# A helical minibinder against a fungal isochorismatase-like protein

The site on this isochorismatase-like domain-containing protein from Dikarya posed a problem of mixed chemistry. Hydrophobic side chains lay beside acidic and basic groups and stretches of exposed backbone, so a binder had to cover nonpolar surface while compensating any polar group it took away from water. The binder was a helical miniprotein of 93 residues. All structures and binding effects here are model predictions, and experiments might show otherwise.

Target sequence: MASATSFRDLVGIPASTASPSDSVLIIIDAQNEYAEGQLKVTNAAESRKVIAGLLEKYRVANGSIVHVVHDTPDGAPVFTPGTKLAEEFDELKPKDGEAVIHKNFPGSFTKTDLQSVLDKTGKKKVVLTGYMAHVCVSTTARQADELGYDVIIPEDAVGDRDIPGVDASQLVKVSLSEIGDAFGTIIKSSSIA

Starting binder: PELSPEELKEEALAEYDRMTEEGLTRWQLRFLMLQFNLKLGGEPAALGRALARANHRAREAASAGEIEQYRFTKDDVREVAEEVIAAYRKAQQ

Backbone model:
């Protein structure tokens, strides 16, 4: 396990770093469904505090911030439109001047303006945070890497829920290990200076 | 018999032609050139630097609107191979 060579190591891709000045903070689907709804994330209380700290850090630095919001059709049983569950966490809601991307698919780039928004920043590093680690975060990370961005994920700023056969903590660990093997760099949020 | 660095480069260019008409994705480029570097016996770090330069060029072109998709050309394959070969030869000195 610890002695295994990653695919990125085989190709010679060095680990990346991130700062508020050289990267874009992307907050994926930080919506109340994951705190209070049917898709409760087990570490929502902890992870949302970490994300809030990063958000403040980027705001103070006048950094680039993108909020990704998942939308579902009217009447959907999750993220139900018009309900509190579809809204972003109160402390993570966008401010004027911060980009907001609405998506209907797991990947944040699928049929959205995300790539155009990122290219306007001139930054090539993306710091991915939010939910769920194994679905929207993982899909977005894989998309971003394929599109030529350097992907960085603070492991303490993502979360997941128990799924059949796998508890949430193991699911996050495996999901981030997969991303770190081939698609990006996994860090702790404290490493973002 | 082992192929020379130049023969390995020509092999990679031929494989490009078999793989695509529209250009390679980032992962296709990585995989093609990893196979090239393994056959060459080159250092991973040299490959990584060459791939990073190719990625930088492609991102610049995409940002400038010079290409419609983020893709790598046969010239990119050639340039990555030549950079890796140059690093390999220097390491043999």
């Amino acid at each position: 396990m610890a002695s295994a060579t990653s695919f990125r190591d085989l190709v010679g891709i060095p680990a990346s770093t991130a700062s508020p000045s050289d990267s874009v903070l992307i907050i994926i689907d930080a919506q109340n469904e994951y705190a209070e709804g049917q898709l409760k994330v087990t570490n929502a209380a902890e992870s949302r505090k970490v994300i809030a700290g990063l958000l403040e850090k980027y705001r103070v630095a006048n950094g680039s911030i993108v909020h990704v919001v998942h939308d579902t059709p009217d009447g959907a049983p999750v993220f139900t439109p018009g309900t509190k569950l579809a809204e972003e966490f109160d402390e993570l809601k966008p401010k004027d001047g911060e980009a907001v991307i609405h998506k209907n698919f797991p990947g944040s780039f699928t049929k959205t303006d995300l790539q155009s928004v990122l290219d306007k920043t001139g930054k090539k590093k993306v710091v991915l945070t939010g939910y769920m680690a194994h679905v929207c975060v993982s899909t977005t990370a894989r998309q971003a890497d394929e599109l030529g961005y350097d992907v960085i994920i603070p492991e303490d700023a993502v979360g997941d829920r128990d799924i059949p056969g796998v508890d949430a903590s193991q699911l996050v660990k495996v999901s981030l290990s997969e991303i770190g093997d081939a698609f990006g760099t996994i860090i702790k949020s404290s490493s973002i200076a | 018999p082992e192929l020379s660095p130049e023969e390995l480069k020509e092999e990679a260019l031929a494989e490009y032609d078999r793989m695509t008409e529209e250009g390679l994705t980032r992962w296709q480029l990585r995989f093609l050139m990893l196979q090239f570097n393994l056959k060459l016996g080159g250092e991973p770090a040299a490959l990584g630097r060459a791939l990073a330069r190719a990625n930088h060029r492609a991102r610049e072109a995409a940002s400038a609107g010079e290409i419609e998709q983020y893709r790598f050309t046969k010239d990119d394959v050639r340039e990555v191979a030549e950079e890796v070969i140059a690093a390999y030869r220097k390491a043999q000195q």

Each step made one or more substitutions in the incumbent, the best binder up to that point, and was compared with it.

## The loop at binder position 70

Step 1 was Y70→F, and predicted binding moved sharply upward. In the loop after helix 3, Y70 had rested against target E146, L147 and G148; F70 kept L147 and G148. Elsewhere, binder L34 reached target L10 and binder S63 reached target D119, while binder T25 and W27 lost hydrogen bonds to target E146 and D145, respectively. Removing the hydroxyl may have spared a polar group an awkward setting while preserving the ring. F70 was carried forward.

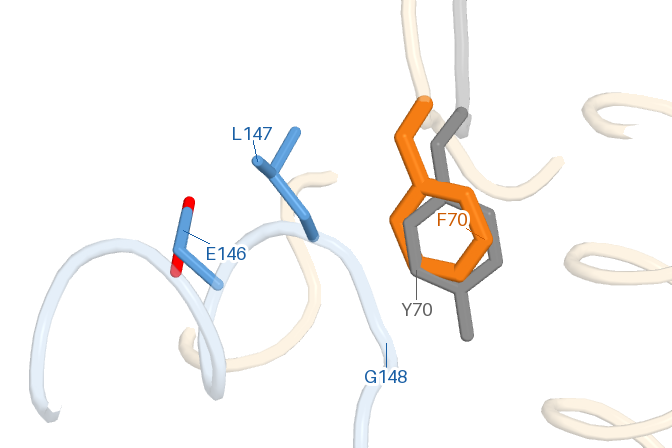
Y70→F beside target E146, L147 and G148, with the old side chain gray, the new one orange and target residues blue. Only one of the repeated predictions is pictured each time, with dashes for its possible hydrogen bonds; only those that persist from model to model count as bonds in the text.

Step 2 set F70→N against the incumbent, and predicted binding came out worse. The small amide retained target L147 but no longer covered G148. Binder R26 and W27 gained hydrogen bonds, while binder R59 and S63 lost some packing. The added polar contacts apparently could not replace a broad nonpolar face, and F70 stayed.

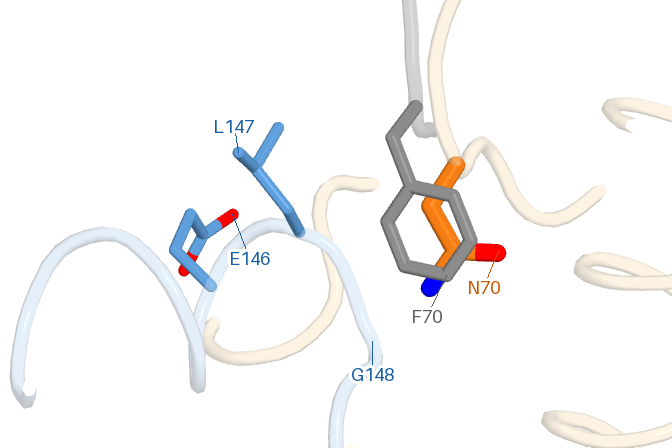
F70→N with target E146, L147 and G148.

## The faces of helices 2 and 3

In step 3, W27→M/F31→A/H56→D/R59→M was predicted to help binding. On helix 2, M27 kept the tryptophan's contacts with target F7 and A182 and added F183. A31 grazed target F7, where F31 had had no steady partner. On helix 3, D56 turned the histidine's faint contact with target K124 into a salt bridge. M59 lay against target K124, G148 and Y149 as the arginine had, but gave up its salt bridge to D119 and its hydrogen bonds to Y149 and the L147 backbone.

Binder R30 also gained a hydrogen bond to the target A182 backbone, while binder E60 lost its salt bridge to target K124 and binder S63 left target D119. Flexible nonpolar side chains and a relocated acid plausibly suited these surfaces, but no substitution could be credited alone. All four were kept.

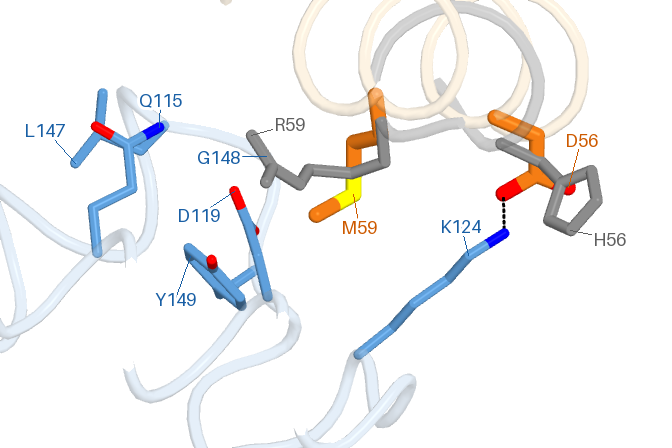
R59→M and H56→D among target Q115, D119, K124, L147, G148 and Y149.

With A14→E/A45→E/D56→E/M59→R in step 4, modelled binding went down steeply. Position 14 on helix 1 remained out of contact, and position 45 on helix 3 still only brushed target G12. E56 had the same charge as aspartate but a longer reach, and it lost the salt bridge to target K124. R59 regained the bridge to target D119 but lacked the methionine's packing against K124. Weakened contact with that lysine was a possible cause, though the substitutions were not separated. The incumbent stood.

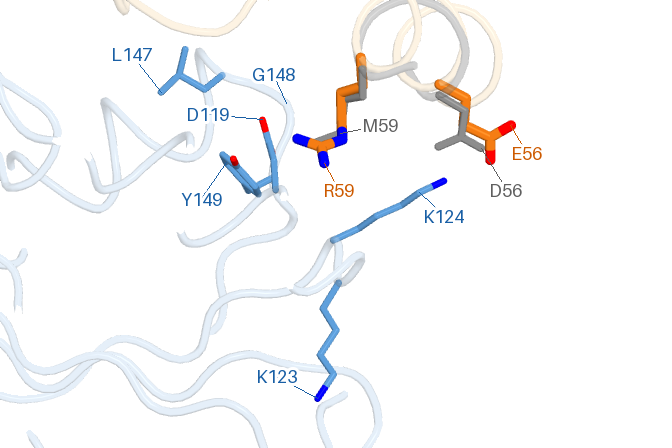
M59→R and D56→E near target D119, K124, G148 and Y149.

Carrying L47→A/L51→Q/N55→Q/D56→L in step 5, the binder was severely impaired in predicted binding. It could not be placed reliably on the target, so only the old contacts offered clues. Along helix 3, L47 had pressed against target V11, with L51 at the fringe of that contact. N55 had hydrogen-bonded to the target G148 backbone, and D56 had paired with target K124. Disturbing nonpolar and polar anchors together probably undermined the whole helix face, and the set was dropped.

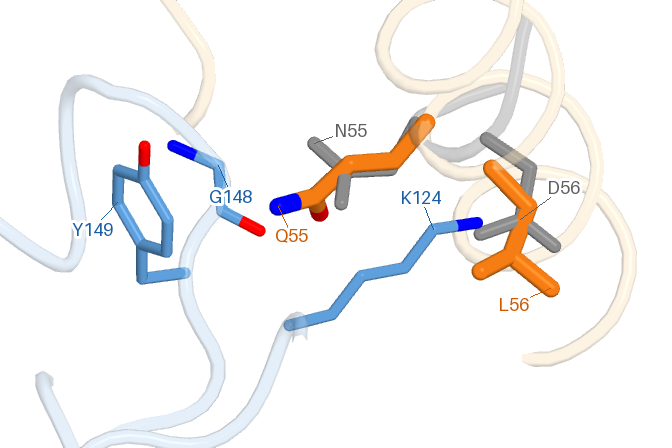
N55→Q and D56→L, laid onto the earlier design's pose, with target K124, G148 and Y149.

Step 6 was Q35→R, and predicted binding moved sharply downward. Q35 on helix 2 had made no steady contact with the target, and the variant yielded no trustworthy complex. The contacts did not explain the loss. Q35 was retained.

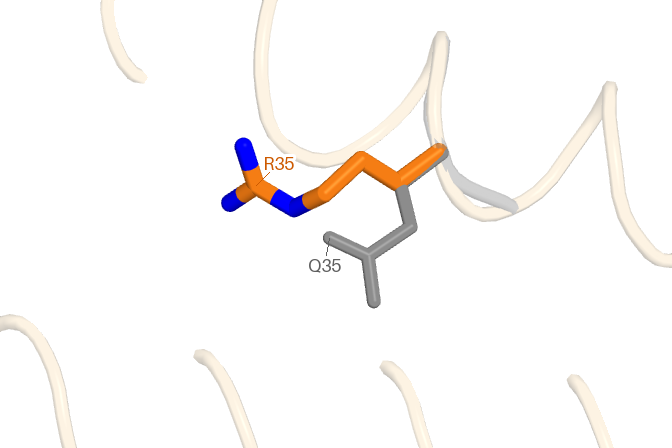
Q35→R, laid onto the earlier design's pose, with no target residue close enough to be drawn.

Step 7 compared L47→V with the incumbent: far worse predicted binding. The leucine on helix 3 had met target V11, whereas the valine variant had no dependable bound arrangement. Valine is also hydrophobic, but it is shorter and branches next to the backbone, which helices accommodate less well. Either property could have mattered, and L47 stayed.

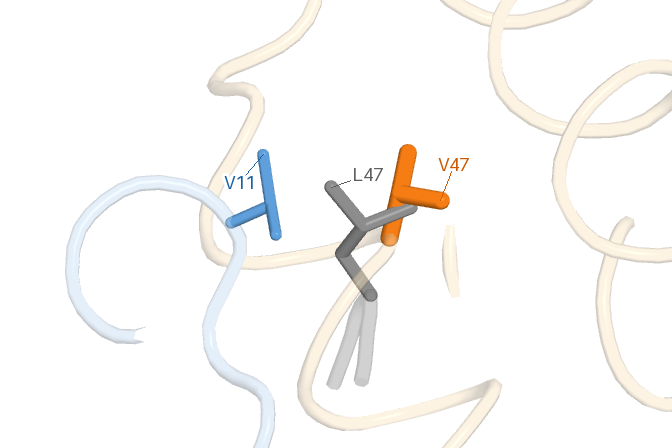
L47→V opposite target V11.

In step 8, A62→R helped binding in the model. The alanine on helix 3 had made no steady contact. R62 extended along target Q115, formed a salt bridge with D119, and hydrogen-bonded to Y149 and the L147 backbone. Those polar partners had originally belonged to binder R59. The gain likely came from recovering them at a new position while M59 continued to cover the adjacent surface. R62 joined the incumbent.

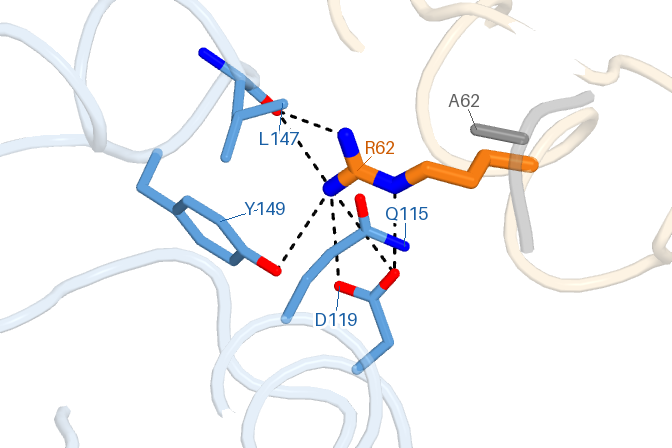
A62→R with target Q115, D119, L147 and Y149.

## Around target residues 145 to 149

With R26→N in step 9, predicted binding stayed about where it was. R26 on helix 2 had formed a salt bridge with target D145, hydrogen-bonded to the backbones of D145 and Y149, and covered G148. N26 kept the D145 backbone bond and leaned against target E146. The arginine's extra interactions seemed to bring little net benefit, perhaps because binder R30 also paired with D145. The incumbent kept R26.

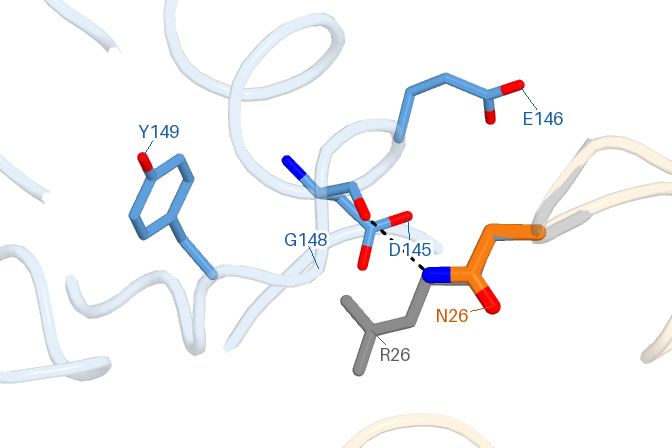
R26→N beside target D145, E146, G148 and Y149.

Carrying N55→S in step 10, the binder was predicted to bind far less well. From helix 3, N55 had both nestled against target G148 and hydrogen-bonded to its backbone; serine scarcely reached it. Binder R26 picked up a bond to that backbone, and binder M59 lost contact with target K124. Glycine leaves its backbone accessible, but using it from position 55 appeared to require the asparagine's reach. N55 stayed.

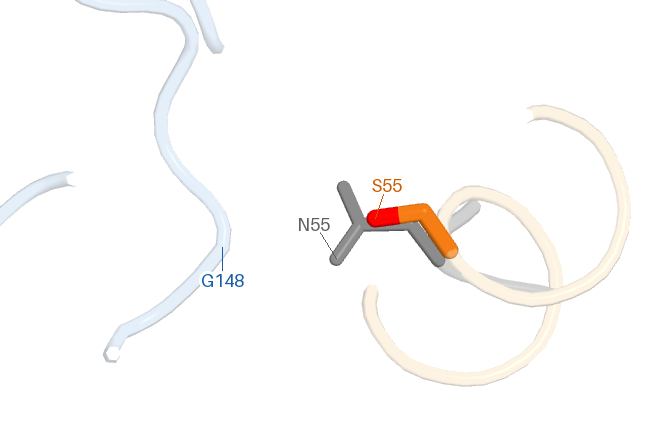
N55→S opposite target G148.

Step 11 was F70→V, and the predicted direction of binding was downward. Like asparagine in this loop, valine held target L147 but lost G148, and binder M59 also slipped from target K124. Nonpolar character alone seemed insufficient without the breadth of a ring. F70 was retained.

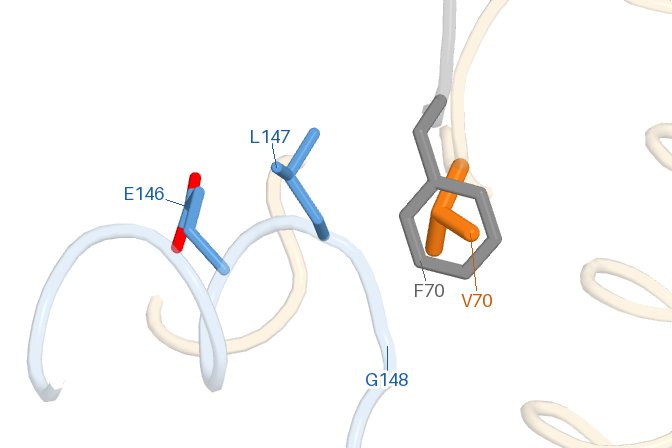
F70→V with target E146, L147 and G148.

## The target's N-terminal patch and its neighbors

Step 12 set L47→Y against the incumbent, and computed binding came out far worse. Y47 still contacted target V11, but neighboring binder G48 lost its backbone-to-backbone hydrogen bond with V11, and binder L34 lost target L10. The bulky ring probably held helix 3 away from the target. Together with the valine result, this suggested a close fit to leucine, which stayed.

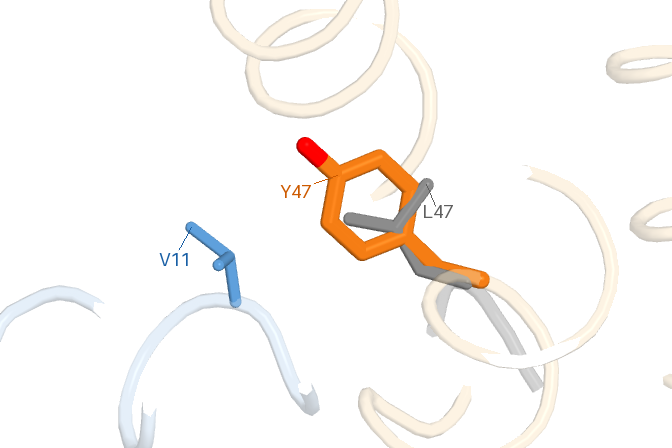
L47→Y opposite target V11.

In step 13, A45→G was roughly neutral for predicted binding. Both residues only skimmed target G12 from the early part of helix 3, so the methyl group apparently contributed little. A45 remained.

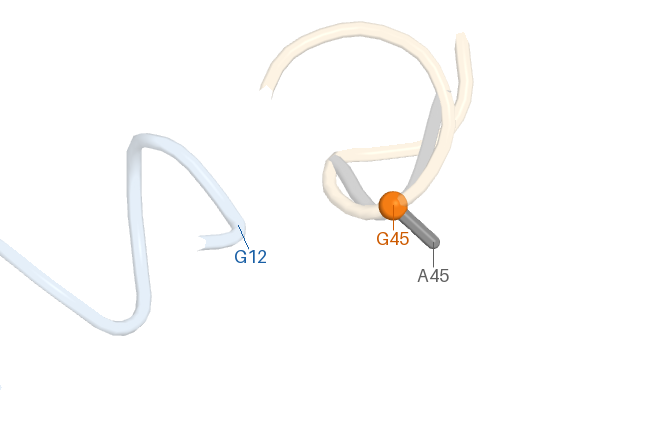
A45→G beside target G12.

With R26→Y/R30→Y/P44→H/N55→S in step 14, predicted binding fell steeply, and the model found no reliable placement. The substitutions removed both helix 2 arginines that had paired with target D145. R30 had also lain against target F7 and I13 and bonded to the A182 backbone, despite the like charge of target R8 nearby. P44 on helix 3 had only skirted target residues 9 to 12. Since N55→S had caused a large loss alone, the cost of the other three could not be read. None was kept.

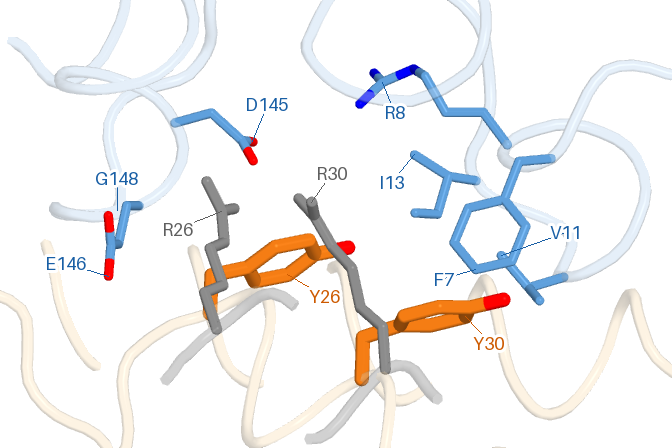
R30→Y and R26→Y among target F7, R8, I13, D145, E146 and G148.

## The binder's loops and adjoining helices

Carrying F70→Y in step 15, the binder was impaired in predicted binding relative to the incumbent. Tyrosine covered target L147 and G148 just as phenylalanine did, and binder R26 even gained contacts with target E146. Lost contacts therefore did not account for the result. It agreed in direction with step 1, consistent with a cost for partly shielding the hydroxyl from water. F70 stayed.

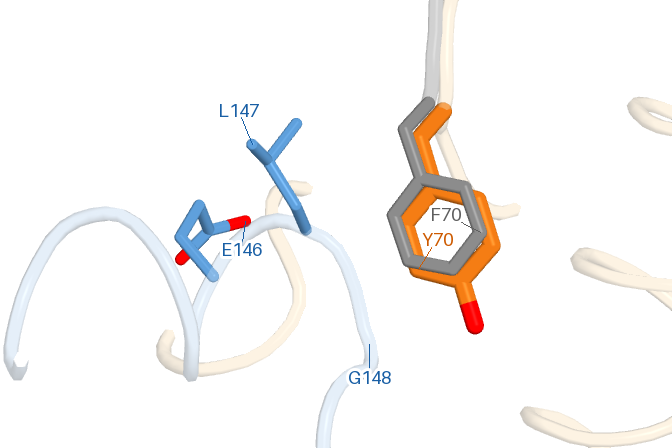
F70→Y with target E146, L147 and G148.

Step 16 was L34→Y, and predicted binding showed no clear movement. L34 on helix 2 had touched target F7, L10 and V11; tyrosine kept L10 and V11. This position seemed to have more room for a ring than position 47, although both faced target V11. L34 was retained.

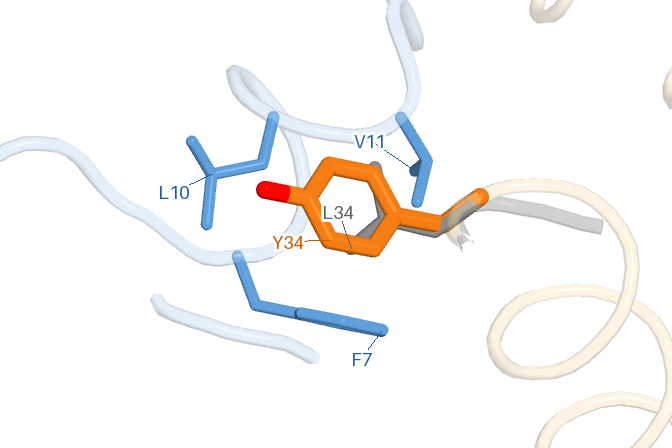
L34→Y beside target F7, L10 and V11.

Step 17 compared T25→S/M59→R/R62→Q/Y88→K with the incumbent: far worse predicted binding. In the loop before helix 2, S25 kept only a trace of the threonine's contact with target E146. R59 formed a salt bridge with target D119 but lost the packing against K124. Q62 hydrogen-bonded to target Q115 and gave up the arginine's links to D119, L147 and Y149. Position 88 on helix 4 stayed out of contact. The losses at 59 and 62 offered the likeliest explanation, though an effect of K88 on the fold could not be excluded. The incumbent stood.

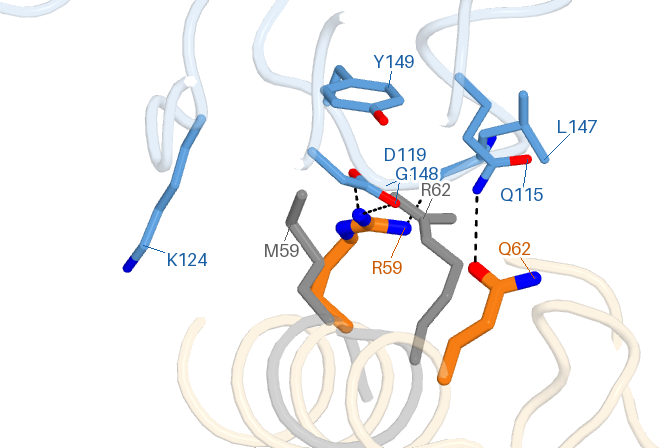
M59→R and R62→Q among target Q115, D119, K124, L147, G148 and Y149.

In step 18, T25→K was about neutral for predicted binding. Lysine preserved the loop's contact with target E146 and added a salt bridge to it. The attraction may have been offset by the cost of desolvating the charges and ordering a flexible side chain. T25 remained.

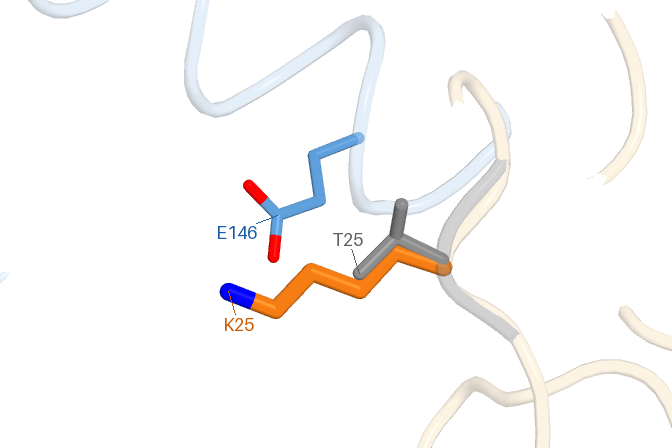
T25→K beside target E146.

## The whole interface

The best design overall was the incumbent from step 8, carrying W27→M/F31→A/H56→D/R59→M/A62→R/Y70→F. It was predicted to bind far better than the start, and its interface was modelled with confidence.

Final binder: PELSPEELKEEALAEYDRMTEEGLTRMQLRALMLQFNLKLGGEPAALGRALARANDRAMEARSAGEIEQFRFTKDDVREVAEEVIAAYRKAQQ

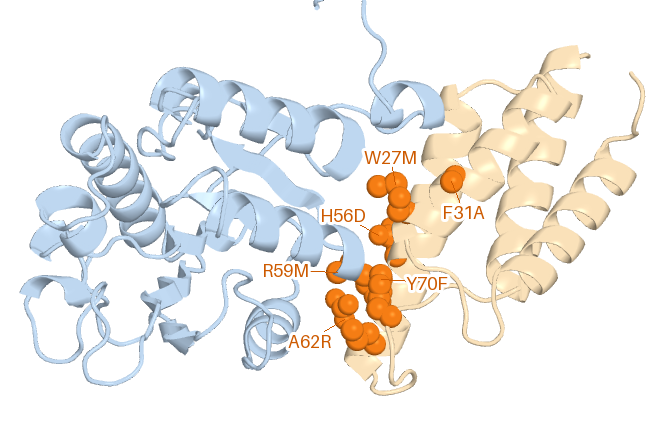
The final complex, with the target pale blue, the binder pale orange and the side chains that differ from the start as orange spheres.

On the evidence of single substitutions, the predictions favored four binder residues: leucine at 47 against target V11, asparagine at 55 reaching the target G148 backbone, arginine at 62 engaging target D119, L147 and Y149, and phenylalanine at 70 across target L147 and G148. With support only from combined changes, they also favored methionine at 27 on target F7, A182 and F183, and aspartate at 56 with methionine at 59 around target K124. Binder R30 paired with target D145 and binder G48 bonded to the target V11 backbone, though neither was varied alone.

The binder tolerated lysine at 25, asparagine at 26, tyrosine at 34 and glycine at 45 without predicted gain. The predictions argued against valine or a bulky ring at 47, a shorter side chain at 55, a small or hydroxyl-bearing residue at 70 and, for unexplained reasons, arginine at 35. Overall, they favored closely fitted nonpolar side chains beside polar groups long enough to reach the target's backbone, and an extra salt bridge did not by itself guarantee an improvement.